# Minibinder design against a bacterial RidA family protein

Target, a bacterial RidA family protein: MQTIFTPNGPAPAGHYSQAVVHQGIVYVAGQLPFDPKDPETLPNDPGEQTRNALNNVRAILEAAGSSLSQVLQMTIYVTDIDHWPAVNTAYADIMGDHRPARAVVPVRDLKSGCLLEVQVIAAT

Starting minibinder: SEELERKIEEKVEEVAEEAYEEMKEKYPNDEITVTKDAAVMSDGIVYVYAVAEAKSGKSLKIYRIVEEYTEEELLQ

In silico complex, binder last:
């Protein structure tokens, strides 16, 4: 079992790893849409937040020897289902031709200002 | 090694204090918490990091510091 850390993703804000790799599978911690290069700025737009969260996933996957095209399961937690059309547009743009298994789950509040969180399992 | 672990702890405390002071200066009346740790990589790279969160009601501001060292740099 290997834990993953990269400075290109948000440093963990608690007792967890950015990802864990075991037997060829990458388990990525839930990614909020904070930009590690500009941590005090959080866009209000749900599409832009989606791009930030997926860029965090991408950076962590790359550090684990994986990529967005190797995602097996994608779970997207949203604070308001009315944001879903904008989230889905940005998601589809980033993921391109790759279509992982996917769930969208409405939730209550995430950290202040966050409209979504993404959780990913990927192959290496 | 015990010496490497001590040097890492020193750097972790330094970045944690820096993160705390940055957020305390910007948000003097907020509740500030700091998470700090290090990631020691198999290739001899050590990442030292801290995450400071300033909270007031439902408002949350976050500041992150990440510094990179080799084990060799830390032991000098």
């Amino acid at each position: 079992m290997q834990t993953i850390f990269t400075p290109n993703g948000p440093a963990p804000a608690g007792h967890y790893s950015q990802a864990v790799v075991h037997q060829g599978i990458v388990y990525v911690a839930g990614q909020l849409p904070f930009d590690p290069k500009d941590p005090e700025t959080l866009p209000n737009d749900p599409g832009e937040q989606t791009r930030n969260a997926l860029n965090n996933v991408r950076a962590i996957l790359e550090a684990a020897g994986s990529s967005l095209s190797q995602v097996l399961q994608m779970t997207i937690y949203v604070t308001d289902i009315d944001h879903w059309p904008a989230v889905n547009t940005a998601y589809a743009d980033i993921m391109g031709d790759h279509r992982p298994a996917r769930a969208v789950v409405p939730v209550r509040d995430l950290k202040s200002g966050c409209l979504l969180e993404v959780q990913v399992i990927a192959a290496t | 090694s015990e010496e490497l672990e001590r040097k890492i702890e020193e750097k972790v405390e330094e970045v944690a204090e820096e993160a705390y002071e940055e957020m305390k200066e910007k948000y003097p009346n907020d509740e500030i918490t700091v998470t700090k740790d290090a990631a020691v990589m198999s290739d001899g790279i050590v990442y030292v990091y801290a995450v400071a969160e300033a909270k007031s009601g439902k408002s949350l501001k976050i500041y992150r510091i990440v510094e990179e060292y080799t084990e060799e740099e830390l032991l000098q």

All structures and binding outcomes here are computed predictions, and none has been checked by experiment.

## Binder strand 2 at target F5, A11 and P12

The starting design is the first reference. The first mutant changes Y to I at position 49, on binder strand 2, where the tyrosine lies against target F5, A11 and P12. The predicted binding outlook is negative. The mutant cannot be placed reliably on the target, perhaps because a short, branched side chain cannot cover the surface that the flat ring spans.

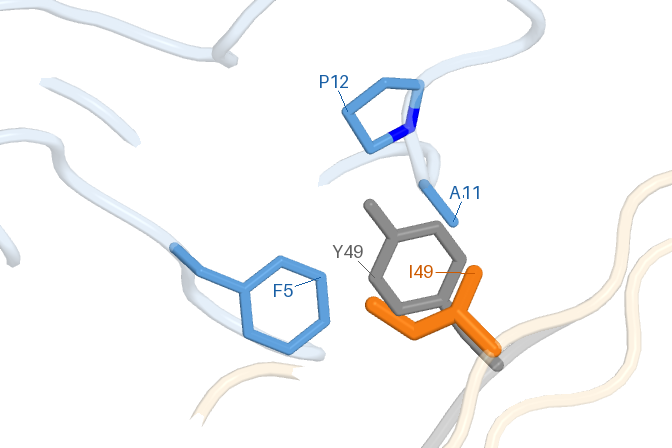
Y to I at position 49 beside target F5, A11 and P12, with the old side chain gray, the new one orange and target residues blue. Here and below, any dashes link polar atoms that lie close in one sampled model; a bond that most other predictions lack is treated as absent in the text.

The next mutation, Y to L at position 49, replaces the same ring over target F5, A11 and P12. Modelled with the target, this mutant is seemingly a far weaker binder. It too lacks a dependable pose, which suggests that being hydrophobic is not enough here.

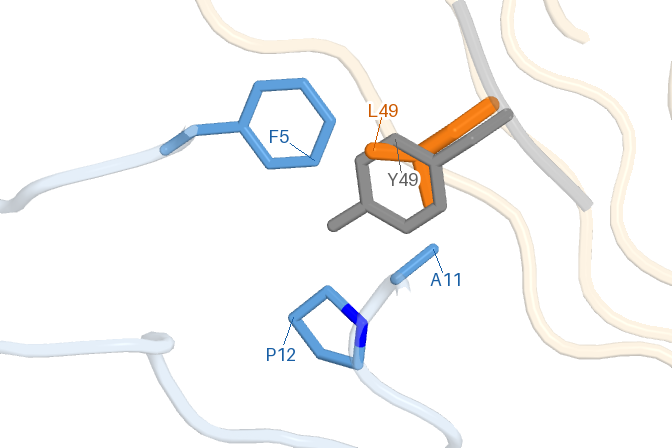
Y to L at position 49, with target F5, A11 and P12.

## The binder sheet and the target's prolines

One mutant combines E to R at position 22, D to F at position 30 and R to Y at position 64. Binder E22 (helix 1) and D30 (a loop) have no lasting target contact, while R64 (strand 3) rests on target P10 and hydrogen-bonds to the A11 backbone. What follows for binding is a predicted enhancement, and this mutant becomes the reference. Y64 lies against target P10, A11, P36 and P39, while R22 and F30 find no regular partner. Binder Y27 also gains a hydrogen bond to target E40, and binder I62 reaches target P39. Aromatic rings stack well on prolines, so Y64 is a plausible cause, though it is not tested alone.

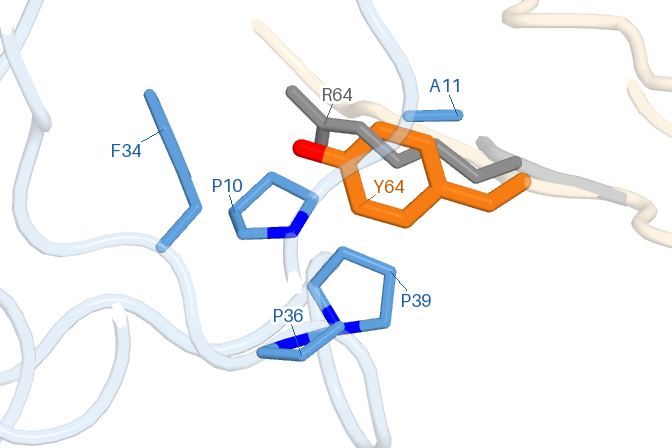
R to Y at position 64, among target P10, A11, F34, P36 and P39.

Another mutant carries Y to L at position 47, K to S at position 58 and V to I at position 66. Binder Y47 (strand 2) covers target F5 and P7, K58 (a loop) makes a backbone hydrogen bond to target S112, and V66 (strand 3) touches target F5. The mutant is predicted to lose much of its affinity. No trustworthy pose emerges. Losing the ring at 47 may matter, but the three effects cannot be separated.

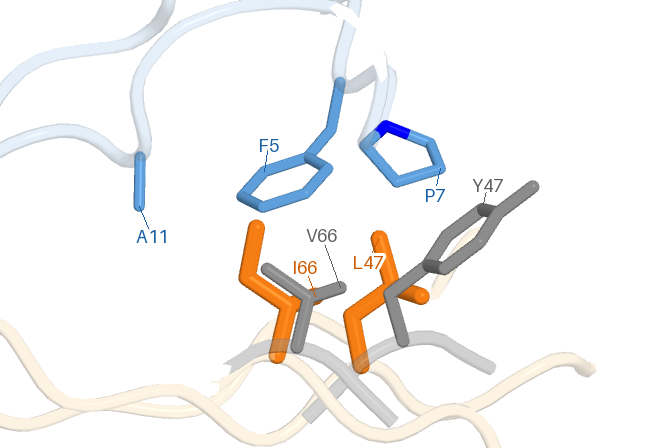
V to I at position 66 and Y to L at position 47, near target F5, P7 and A11.

Y to M at position 49 comes with V to A at position 66. Both original residues touch target F5, and Y49 also covers target A11 and P12. Should the pair be adopted, the target is expected to be held far more weakly. The binder's placement becomes uncertain, possibly because a flexible chain and a lone methyl group leave target F5 poorly enclosed.

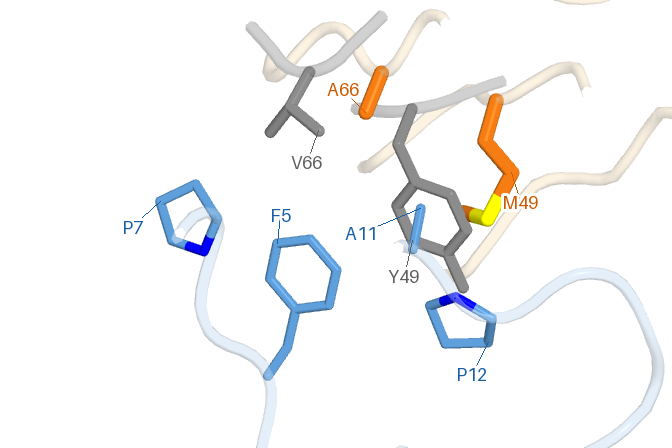
Y to M at position 49 and V to A at position 66, with target F5, P7, A11 and P12.

Y to F at position 64 joins V to I at position 66. Binder Y64 sits among target P10, A11, P36 and P39, and V66 meets target F5. Against the reference, the mutant roughly ties on predicted affinity and is not kept. F64 retains the same partners, and I66 adds target P7 and A11. Binder R22 gains a salt bridge to target E40, binder M41 meets target F5, and binder I62 trades target P39 for a backbone hydrogen bond with E40. The ring at 64 seems to matter more than its hydroxyl.

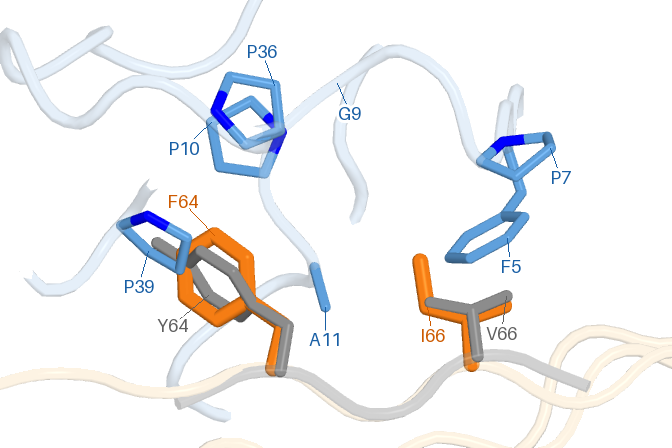
Y to F at position 64 and V to I at position 66, with target F5, P7, P10, A11, P36 and P39.

The next pair is K to M at position 26 and Y to R at position 64. Binder K26, on helix 1, forms a salt bridge with target E40, and Y64 lies among the target's prolines. The computed outlook for binding is negative. M26 has no stable contact, and R64 reaches only target P10. Both the lost charge pair and the reduced packing probably contribute.

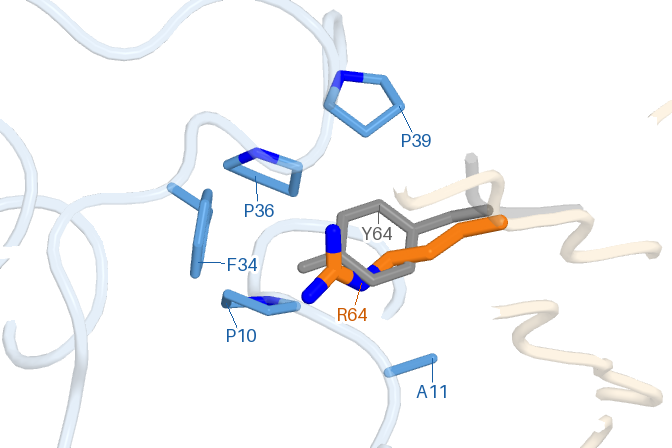
Y to R at position 64, among target P10, A11, F34, P36 and P39.

M to Q at position 41, K to A at position 61 and Y to F at position 63 come together. Binder M41 (strand 1) only grazes target T3 and F5. On strand 3, K61 brushes target E40, and Y63 brushes target P39 and E40. Modelled in complex, the mutant is seemingly no different as a binder, so the reference stays. The new side chains also only skim the target, which may explain the tolerance.

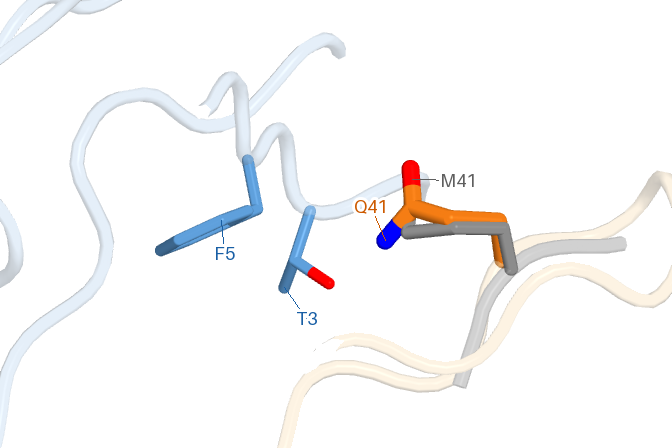
M to Q at position 41, near target T3 and F5.

## Binder strand 3 along target F34, E40 and S112

The binder is changed by L to F at position 60, on strand 3, where the leucine leans on target K111 and S112. The predicted result is enhanced binding, and the mutant becomes the reference. F60 keeps both partners and adds target F34, while binder K26 settles against target E40. The larger ring probably bridges a gap to the target's phenylalanine that leucine leaves open.

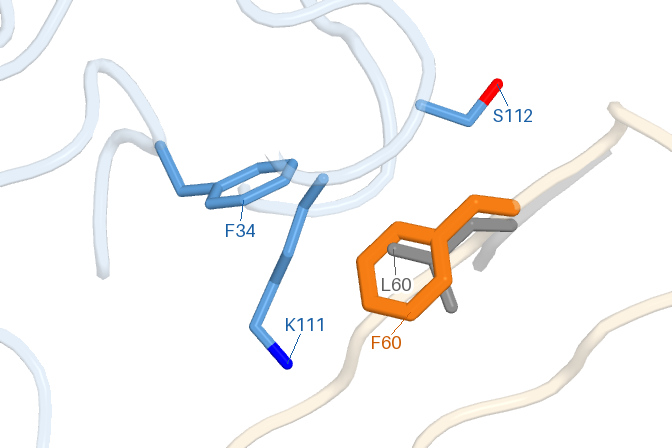
L to F at position 60, with target F34, K111 and S112.

K to T at position 58 is paired with Y to L at position 64. Binder K58 makes a backbone hydrogen bond to target S112, and Y64 covers target P10, A11, P36 and P39. The mutant loses predicted affinity. T58 preserves the backbone bond, but L64 misses target P36, and binder Y27 loses its hydrogen bond to target E40. Leucine seems to fill the space among the prolines less well than a ring.

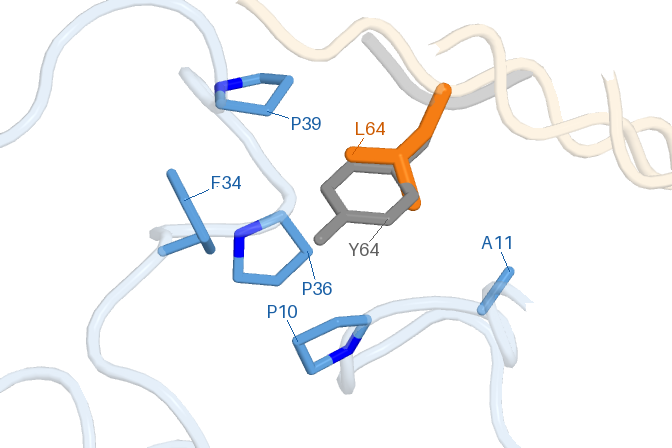
Y to L at position 64, among target P10, A11, F34, P36 and P39.

The next mutant has S to E at position 42, S to G at position 59 and I to S at position 62. Binder S42, in a loop, has no regular partner. On strand 3, S59 grazes target S112, and I62 rests on target F34 and P39. With these mutations adopted, the target would be held more weakly, by prediction. E42 and G59 make no lasting contact. S62 has a backbone hydrogen bond with target E40 but none of the old packing, and binder Y64 loses target A11. That bond apparently does not make up for the missing hydrophobic bulk.

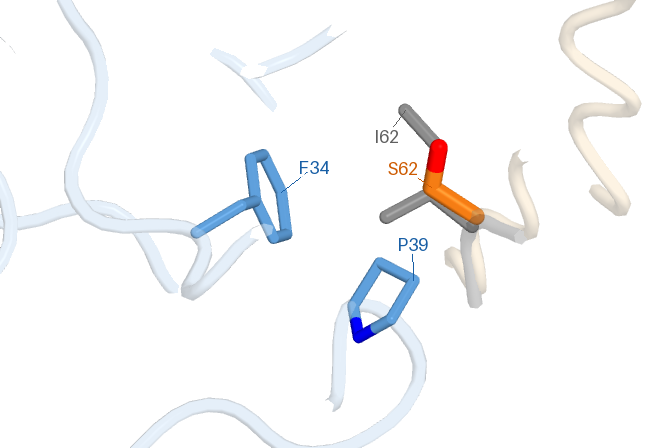
I to S at position 62, beside target F34 and P39.

S to G at position 59 is then combined with Y to W at position 63. Binder S59 lightly touches target S112, as Y63 does target P39 and E40. Against the reference, this mutant wins on predicted affinity and takes its place. W63 packs against target P39 and E40, binder K61 now also lies on that glutamate, and G59 has no steady partner. The broader indole plausibly turns a glancing contact into a useful one, although glycine may contribute.

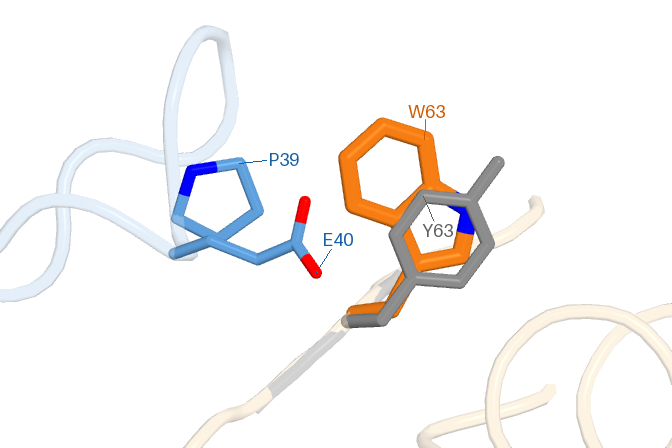
Y to W at position 63, beside target P39 and E40.

## The sheet face and helix 1

On strand 2, V to M at position 51 accompanies E to R at position 53. Binder V51 sits on target A11 and A13, and E53 forms a salt bridge with target K111. The predicted binding outlook is strongly negative. M51 keeps only target A13. R53 hydrogen-bonds to that alanine's backbone but brings positive charge close to target K111. Binder Y27 and K61 also stop packing against target E40. Charge repulsion is a likely cause, perhaps compounded by a poorer fit at 51.

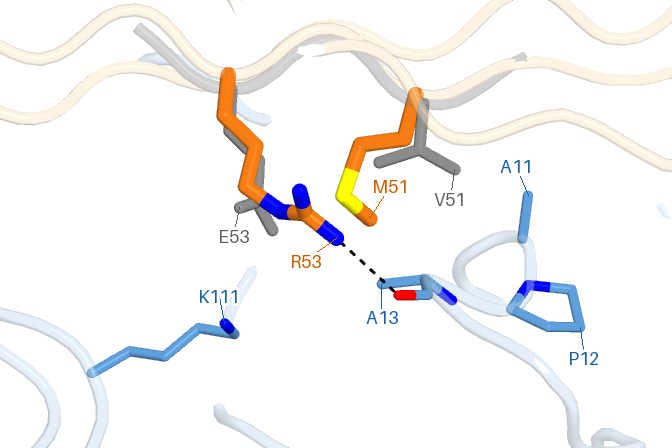
V to M at position 51 and E to R at position 53, with target A11, P12, A13 and K111.

Another mutant brings M to I at position 41, E to Y at position 53 and F to L at position 60. In the reference, M41 rests on target F5, E53 pairs with target K111, and F60 spans target F34, K111 and S112. The modelled mutant appears to be a much weaker binder. Its pose is too uncertain to read contacts from, but removing both the acid and the ring beside target K111 may undermine that region.

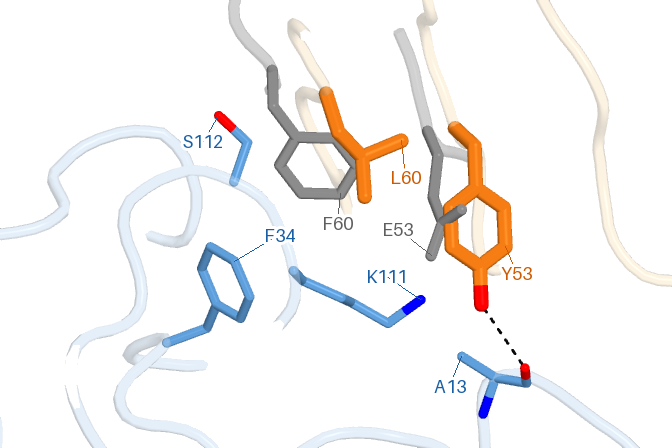
F to L at position 60 and E to Y at position 53, with target A13, F34, K111 and S112.

The binder next takes Y to R at position 49 and Y to H at position 64. Y49 covers target F5, A11 and P12, and Y64 covers target P10, A11, P36 and P39. What follows is a severe predicted impairment of binding. No reliable pose is found. A charged chain and a smaller, more polar ring presumably suit these nonpolar surfaces poorly.

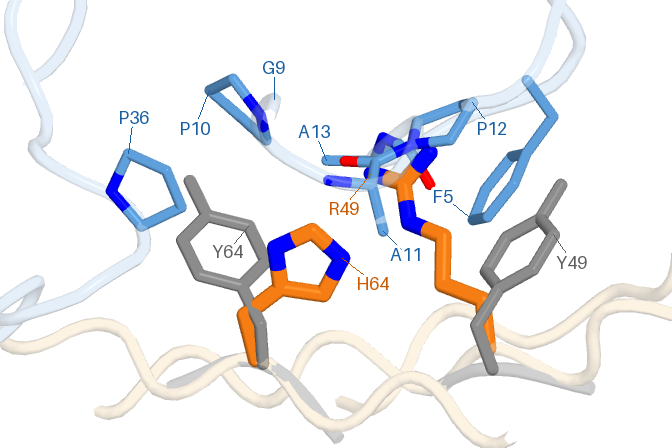
Y to H at position 64 and Y to R at position 49, laid onto the earlier design's pose near target F5, P10, A11, P12 and P36.

K to R at position 26 comes with V to F at position 66. Binder K26 lies against target E40 in a salt bridge, and V66 touches target F5. The mutant loses a great deal of computed affinity. R26 keeps the bridge without the packing, F66 adds target P7 and A11, and binder M41 loses target F5. Isoleucine at 66 reaches the same partners in a mutant that ties, so those contacts do not explain the drop. The bulkier ring may crowd the site.

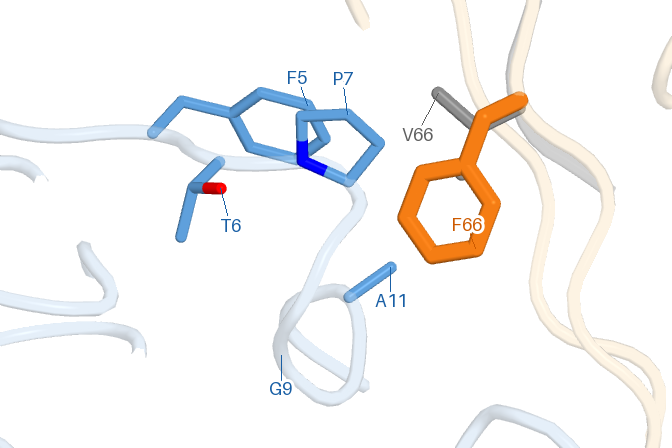
V to F at position 66, near target F5, T6, P7, G9 and A11.

Y to L at position 49 is combined with F to L at position 60. The first ring covers target F5, A11 and P12, and the second target F34, K111 and S112. Should both be adopted, the predicted hold on the target is far weaker. L49 keeps only target F5, and L60 no longer reaches target F34. Around target E40, binder Y27 loses its packing and K61 its packing and hydrogen bond, while binder I62 gains a backbone bond. As the single mutants suggest, leucine seems too small for either site.

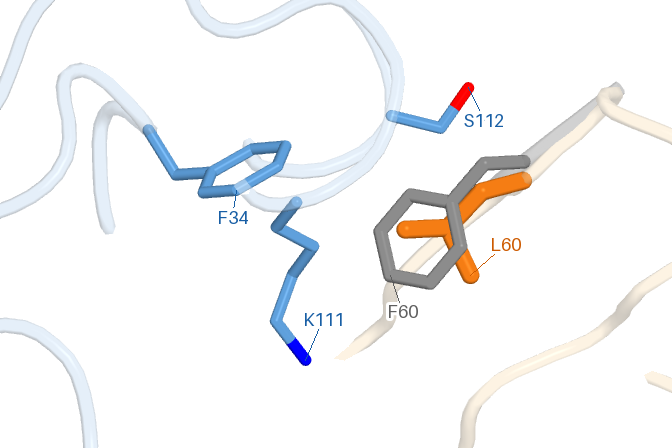
F to L at position 60, with target F34, K111 and S112.

A to W at position 39 alters a strand 1 residue whose methyl group touches target F5. Against the reference, the mutant loses on predicted affinity. W39 reaches target T3, F5 and S17, and binder V66 adds target P7. However, binder M41 loses target F5, and binder F60 loses target S112. The indole may shift the sheet, making new contacts at the expense of existing ones.

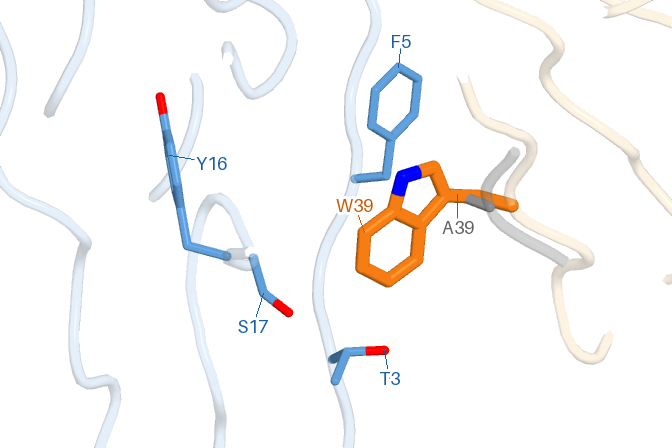
A to W at position 39, with target T3, F5, Y16 and S17.

R to W at position 22, Y to R at position 47 and F to G at position 60 are made together. Binder R22 forms a salt bridge with target E40, Y47 covers target F5 and P7, and F60 spans target F34, K111 and S112. The computed binding outlook is strongly negative. The mutant has no credible placement, plausibly because three separate patches lose their partners at once.

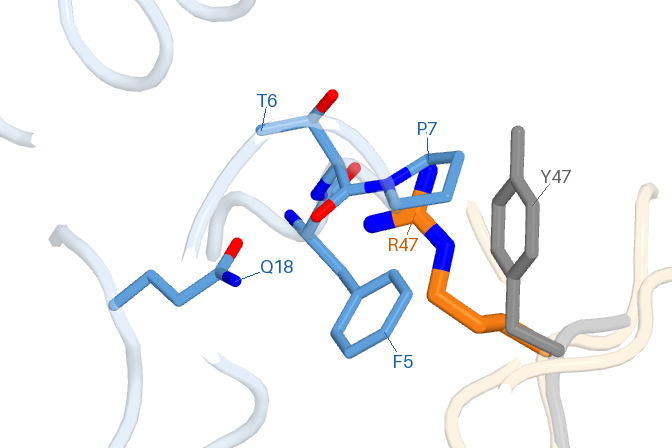
Y to R at position 47, laid onto the earlier design's pose near target F5, T6, P7 and Q18.

## The whole interface

The best design overall: SEELERKIEEKVEEVAEEAYERMKEKYPNFEITVTKDAAVMSDGIVYVYAVAEAKSGKGFKIWYIVEEYTEEELLQ

It is predicted to bind far better than the start, with a confidently modelled interface. It carries E to R at position 22, D to F at position 30, S to G at position 59, L to F at position 60, Y to W at position 63 and R to Y at position 64.

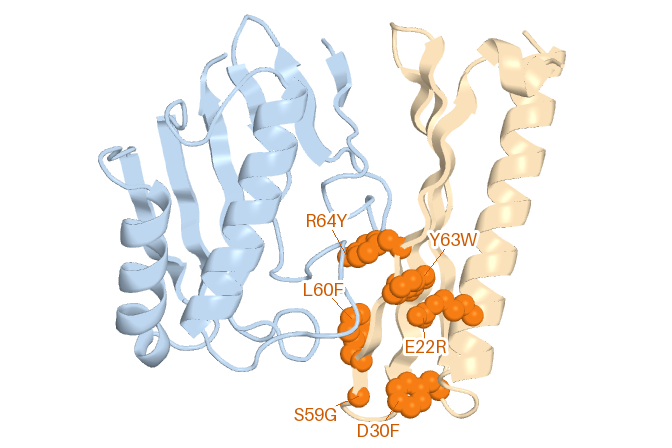
The final complex, with the target pale blue, the binder pale orange and side chains that differ from the start as orange spheres.

The predictions favor a binder sheet that lays aromatic rings on the target's prolines and phenylalanines. Single mutations support Y49 over target F5, A11 and P12, and F60 against target F34 and K111. Combined mutants point to Y or F at 64 among the target's prolines, Y47 on target F5 and P7, W63 on target P39 and E40, and hydrophobic I62 on target F34 and P39.

They also favor complementary charges, with binder E53 facing target K111 and binder K26 and R22 facing target E40. Between the rings, compact side chains fare best: A at 39, V at 51, and V or I at 66. The predictions argue against replacing the central rings with aliphatic or charged side chains, placing positive charge beside target K111, or adding bulky rings at 39 or 66, even when those rings touch more of the target.